The target was a transcriptional regulator protein from Methanohalophilus.

Target sequence: MRRGKLEIMIDILKVVQRTEATKTSIVYKANLNFNRADNYLEALIDQGLIAKASNRYIITNLGAGYLQKMSDVREVLEAPTC

Starting binder sequence: SKKKKLKKFKKLKKKLEKFVKEYGTPKISKKYDKVIKKAEKYPDNERYIRLLKYLVSVLEKEPSVQNLNQAIFTLAVVLDQ

A model of the two together, with the target as the first chain:
């Protein structure tokens, strides 16, 4: 089964929250396709959730807050139907 | 039931549109129009209804341009798979 875009973005945010990370490290740790990683990183940068400094990515205060909210979103989407 | 889900979807959409009118920038409103069109294709989808309910609840507690932007971004990401 394929991860959804939301889960991929959560995984990226978790990697970047733990430490500054290069694109290569994010691709490896978040289990991404290297060619698709730019699309996710660009979207997260555009939303102000991460920032790029040189060849490393860091989480912003907005990104850390968003990550907390995304735990709630994931639970809501995965809740049992019964 | 499907009828109850459709009713709930319409109610939540109406609430979200109120926030878009009050806090939306032109950019946010344009993105909302695009995203809600996708959601309207599946108005009885339980996952989307639960997501809408959550996003509306966040906005009701803390209405702002930033929270609206994040809500619409999240909705777009989920609807795009």
């Amino acid at each position: 089964m394929r991860r959804g875009k939301l889960e991929i973005m959560i995984d990226i945010l978790k990697v970047v929250q733990r430490t500054e990370a290069t694109k290569t490290s994010i691709v490896y740790k978040a289990n991404l396709n290297f060619n698709r990683a730019d699309n996710y990183l660009e979207a997260l940068i555009d939303q102000g959730l991460i920032a790029k400094a040189s060849n490393r990515y860091i989480i912003t205060n907005l990104g850390a807050g968003y990550l907390q909210k995304m735990s709630d979103v994931r639970e809501v989407l995965e809740a049992p139907t019964c | 039931s499907k009828k109850k889900k459709l009713k709930k979807f319409k109610k939540l959409k109406k609430k979200l549109e109120k926030f878009v009118k009050e806090y939306g920038t032109p950019k946010i409103s344009k993105k909302y129009d695009k995203v809600i069109k996708k959601a309207e294709k599946y108005p009885d989808n339980e996952r989307y209804i639960r997501l809408l309910k959550y996003l509306v609840s966040v906005l009701e507690k803390e209405p702002s341009v930033q929270n609206l932007n994040q809500a619409i971004f999240t909705l777009a990401v989920v609807l795009d798979q």

All structures and binding effects described here were predicted by computation rather than measured.

Under the binder substitution F73L, predicted affinity for the target went down. In the binder's fourth helix, F73 had rested against target M9, Q47 and Y66. Leucine kept the latter two but lost M9, suggesting that a smaller, nonaromatic side chain filled this site less well.

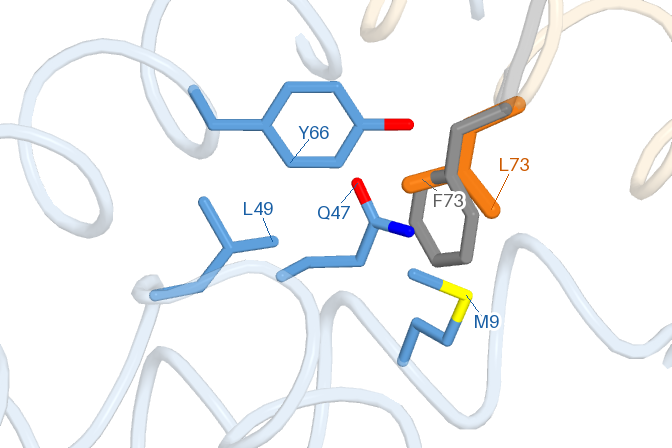
F73L is shown with the old side chain in gray, the new one in orange, and target M9, Q47, L49 and Y66 in blue. The close-ups each come from a single predicted structure, whose polar contacts are dashed; only those that persist from model to model count as bonds in the text.

The variant carrying E46D, Y54P and F73Y was predicted to engage the target far less strongly than the running best did. No reliable bound arrangement emerged. In the binder's third helix, E46 had only grazed target T81, whereas Y54 had hydrogen-bonded to D72 and lain against D72, V73 and V76. Proline may have disrupted that helix, but its effect could not be separated from the others.

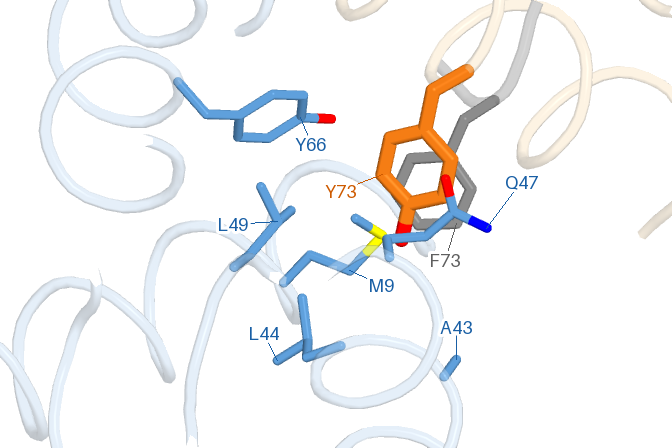
F73Y is shown with target M9, A43, L44, Q47, L49 and Y66.

Y42H was evaluated for its effect on binding, and the prediction was neutral. Neither side chain at this binder loop position made lasting contact with the target.

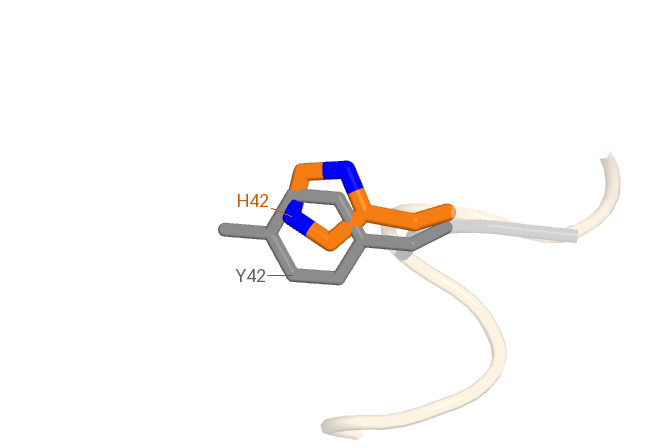
Y42H is shown with no target residue near enough to be drawn.

Following Q66E, the modelled complex was more stable. Both side chains, in the binder's fourth helix, lay against target L62, and binder L51 lost its contact with V73. These contacts did not explain the gain, although the added negative charge may have suited the surroundings. This design became the running best.

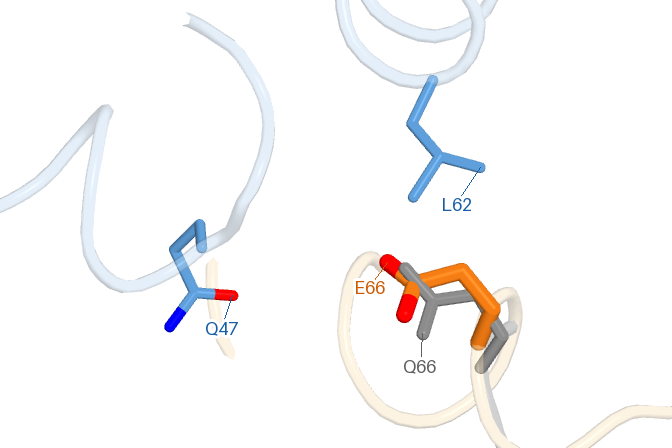
Q66E is shown with target Q47 and L62.

Computationally, the binder carrying E46K, R50A and Q70A bound comparably to the running best. Position 46 still touched target T81. In the third helix, A50 gave up arginine's hydrogen bonds to the backbone of target V76, L77 and A79; in the fourth, A70 stayed against Y66 but lost glutamine's bond to K69. Other contacts shifted, with binder L55 reaching M70 and F73 reaching L49, perhaps offsetting the losses. The substitutions were not kept.

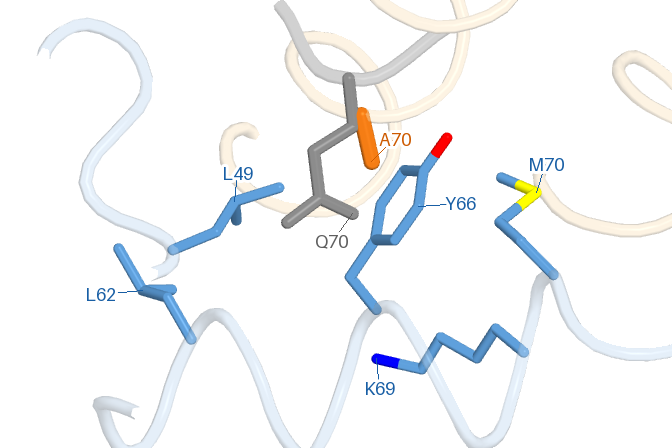
Q70A is shown with target L49, L62, Y66, K69 and M70.

Under E46K, F73A and D80N, predicted affinity fell sharply, and the binder could not be placed with confidence. Alanine removed the ring that had met target M9, Q47 and Y66, while asparagine removed the charge that had paired the binder's terminal loop with K5. Either loss could have mattered, but none of the substitutions was tested alone.

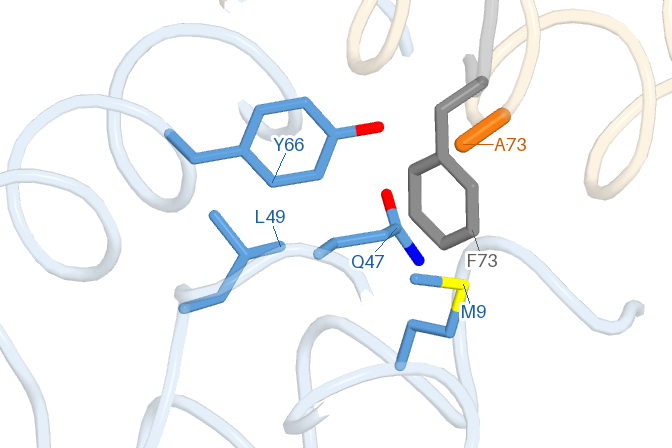
F73A is shown with target M9, Q47, L49 and Y66.

The F73Y variant was predicted to engage the target less strongly than the running best did. Tyrosine retained the contacts with target M9, Q47 and Y66, while binder L51 shifted from L77 to V73. The added hydroxyl gained no hydrogen bond to the target and may have been costly to bury. Together with the leucine result, this suggested a preference for an unsubstituted aromatic ring.

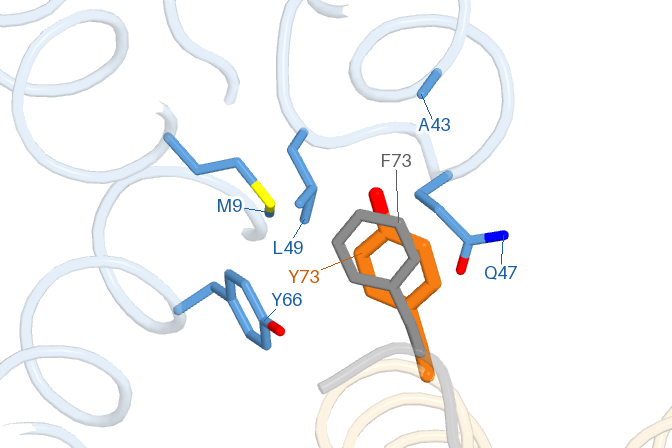
F73Y is shown with target M9, A43, Q47, L49 and Y66.

R47K, Y54H and V77L were evaluated together, and the predicted effect on binding was favorable. In the third helix, K47 lost arginine's hydrogen bond to the backbone of target L77, and H54 kept only V76 among tyrosine's partners. In the fourth, the binder's L77 met target K5, L6 and M9, as valine had. Binder V78 gained contact with L6, while F73 lost M9. The larger leucine may have filled this largely nonpolar patch better, although the comparison could not apportion credit. All three substitutions entered the running best.

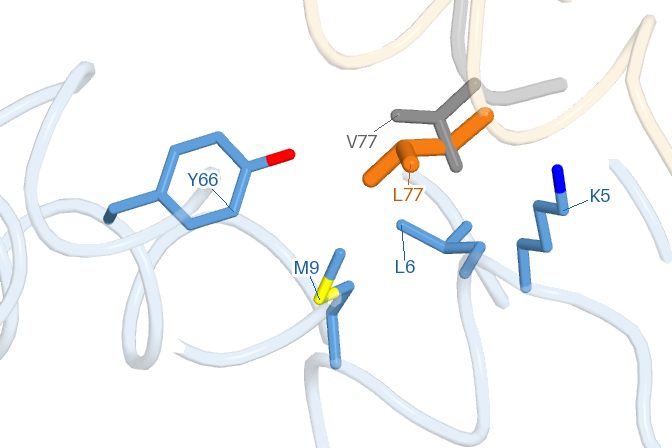
V77L is shown with target K5, L6, M9 and Y66.

Following Q70R, the modelled complex was much less stable. Glutamine had lain against target Y66; arginine also reached Q47 and L49 and hydrogen-bonded to the side chain and backbone of Q47. Binder E66, meanwhile, lost L62. The added contacts may not have repaid the cost of confining a long, positively charged side chain among partly nonpolar neighbors.

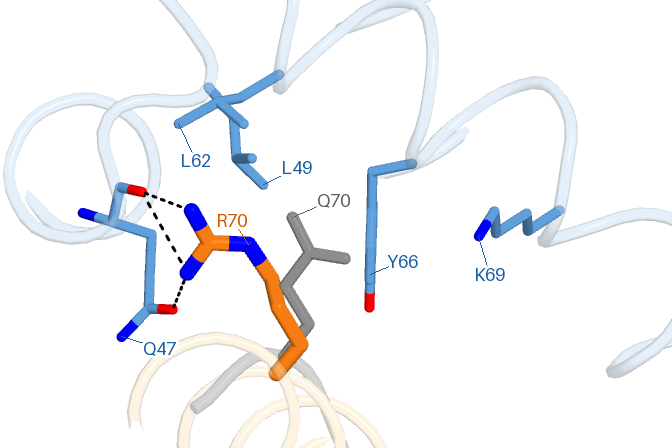
Q70R is shown with target Q47, L49, L62, Y66 and K69.

Computationally, the binder carrying K27F bound unfavorably compared with the running best. K27, in the second helix, had formed a salt bridge with target D46, whereas phenylalanine found no steady partner. Losing the charge pair probably outweighed the contacts gained elsewhere with target K69, M70 and L6.

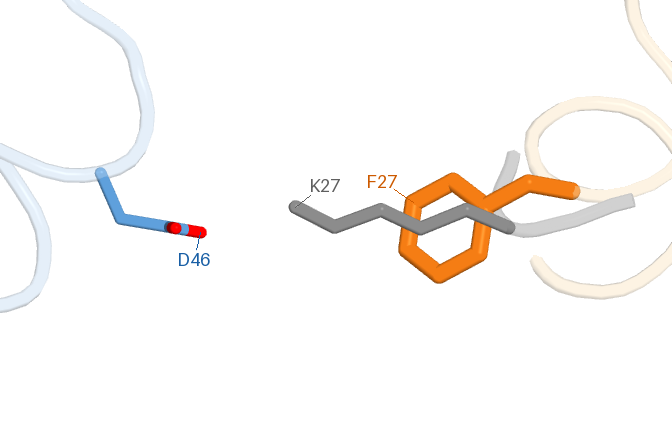
K27F is shown with target D46.

Under Q70F, predicted affinity went up. Where glutamine had touched only target Y66, the ring spread across Y66, K69, M70 and V73, and the residue's backbone hydrogen-bonded to Y66. Binder N69 also gained a hydrogen bond to Y66 as T74 lost one, and H54 reached V73 while L51 left L77. An uncharged ring appeared to suit this aromatic and aliphatic surface, as arginine had not. F70 was carried forward in the running best.

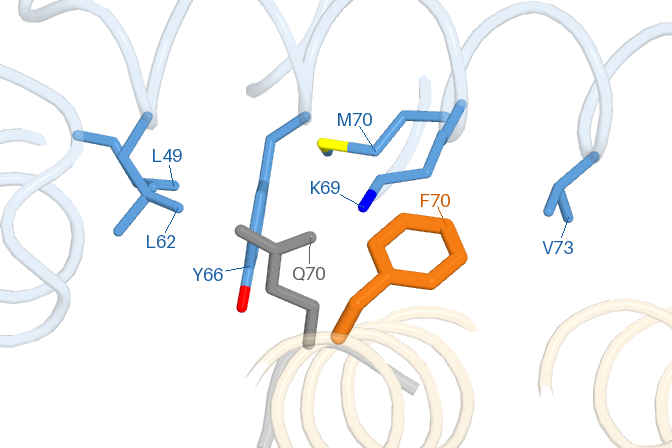
Q70F is shown with target L49, L62, Y66, K69, M70 and V73.

The E66D variant was predicted to engage the target about as strongly as the running best did. Aspartate preserved the negative charge and the contact with target L62, and added a hydrogen bond from its backbone to Y66. Either acidic side chain seemed to serve, and glutamate was retained.

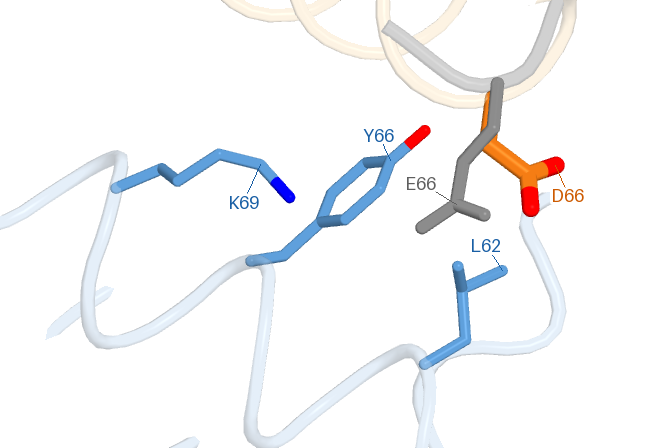
E66D is shown with target L62, Y66 and K69.

H54Y was evaluated for its effect on binding, and the prediction was unfavorable. Both rings lay against target V73 and V76, so the contacts offered no explanation. This reversion did, however, isolate one of the earlier combined substitutions, showing that histidine was favored in this background. It was retained.

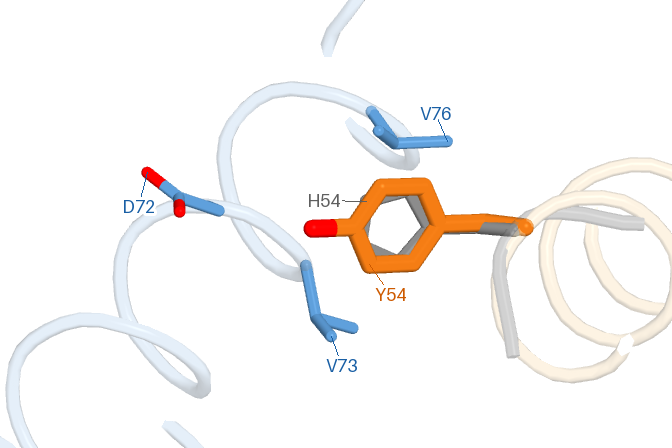
H54Y is shown with target D72, V73 and V76.

Following K27R, the modelled complex was about equally stable. Arginine maintained the salt bridge with target D46, supporting the inference that positive charge was what this position needed. Lysine remained in the running best.

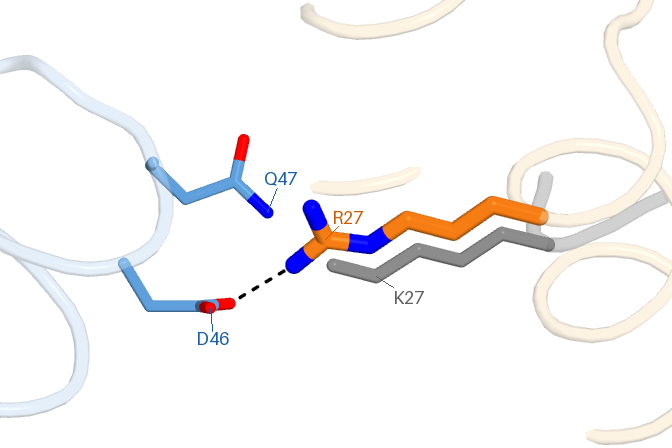
K27R is shown with target D46 and Q47.

Computationally, the binder carrying G24P, H54Y and V78A bound very unfavorably compared with the running best. Loop position 24 had no steady target contact in either form, and Y54 kept histidine's partners. In the fourth helix, V78 had fitted against target L6 and L77, but alanine merely brushed L77. Binder K27 also lost its salt bridge, and N69 its hydrogen bonds to Q47 and Y66. Tyrosine had already been unfavorable alone; reduced packing and a stiffer loop may have added to the cost.

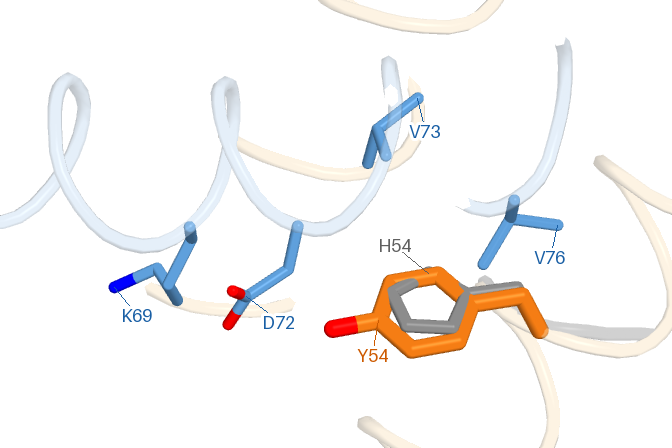
H54Y is shown with target K69, D72, V73 and V76.

Under K47R, E60A and Q81D, predicted affinity held steady. R47 sat more fully against target L77 than lysine had, and position 60, in the third helix, remained without a lasting target contact. At the binder's end, glutamine had only grazed K5, whereas aspartate touched G4 and hydrogen-bonded to the K5 backbone. Binder R50 reached T81 and F73 regained M9, but these additions brought no clear benefit, and the substitutions were not kept.

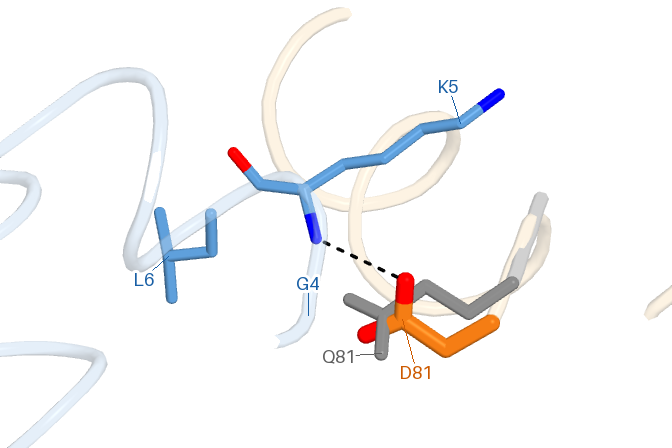
Q81D is shown with target G4, K5 and L6.

The best design overall combined R47K, Y54H, Q66E, Q70F and V77L. Its predicted binding was far better than that of the starting binder, and its interface was modelled with confidence.

Final binder sequence: SKKKKLKKFKKLKKKLEKFVKEYGTPKISKKYDKVIKKAEKYPDNEKYIRLLKHLVSVLEKEPSVENLNFAIFTLALVLDQ

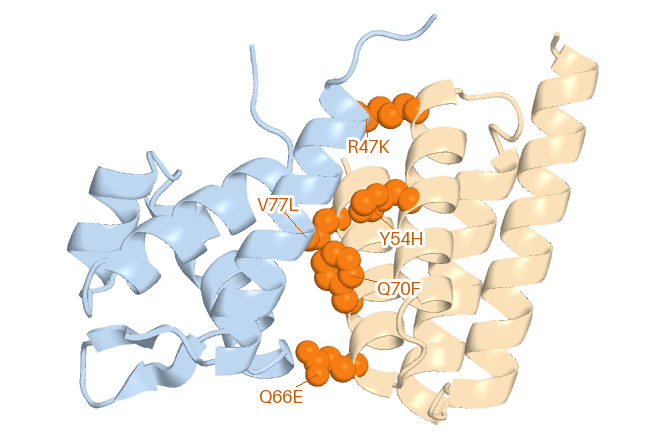
The final complex is shown with the target in pale blue, the binder in pale orange, and side chains that differ from the start as orange spheres.

For this target, the predictions favored a largely nonpolar face on the binder's fourth helix. It carried phenylalanine at 70 against target Y66, K69, M70 and V73, and phenylalanine at 73 against Q47, L49 and Y66. Aliphatic side chains at 77 and 78 covered target K5, L6, M9 and L77, although these positions were never varied alone. Around this core, the predictions favored histidine at 54 against target V73 and V76, an acidic residue at 66 beside L62, and a positive charge at 27 opposite D46. Binder R50, N67 and N69 supplied hydrogen bonds whose individual value was not established.

The predictions disfavored arginine at 70, leucine or tyrosine at 73, a return to tyrosine at 54, and phenylalanine in place of the charge at 27. Proline at 24 or 54 and alanine at 73 or 78 warranted caution, having appeared only in combinations that fared very poorly. Matching each side chain to its local surface appeared to matter more than adding contacts.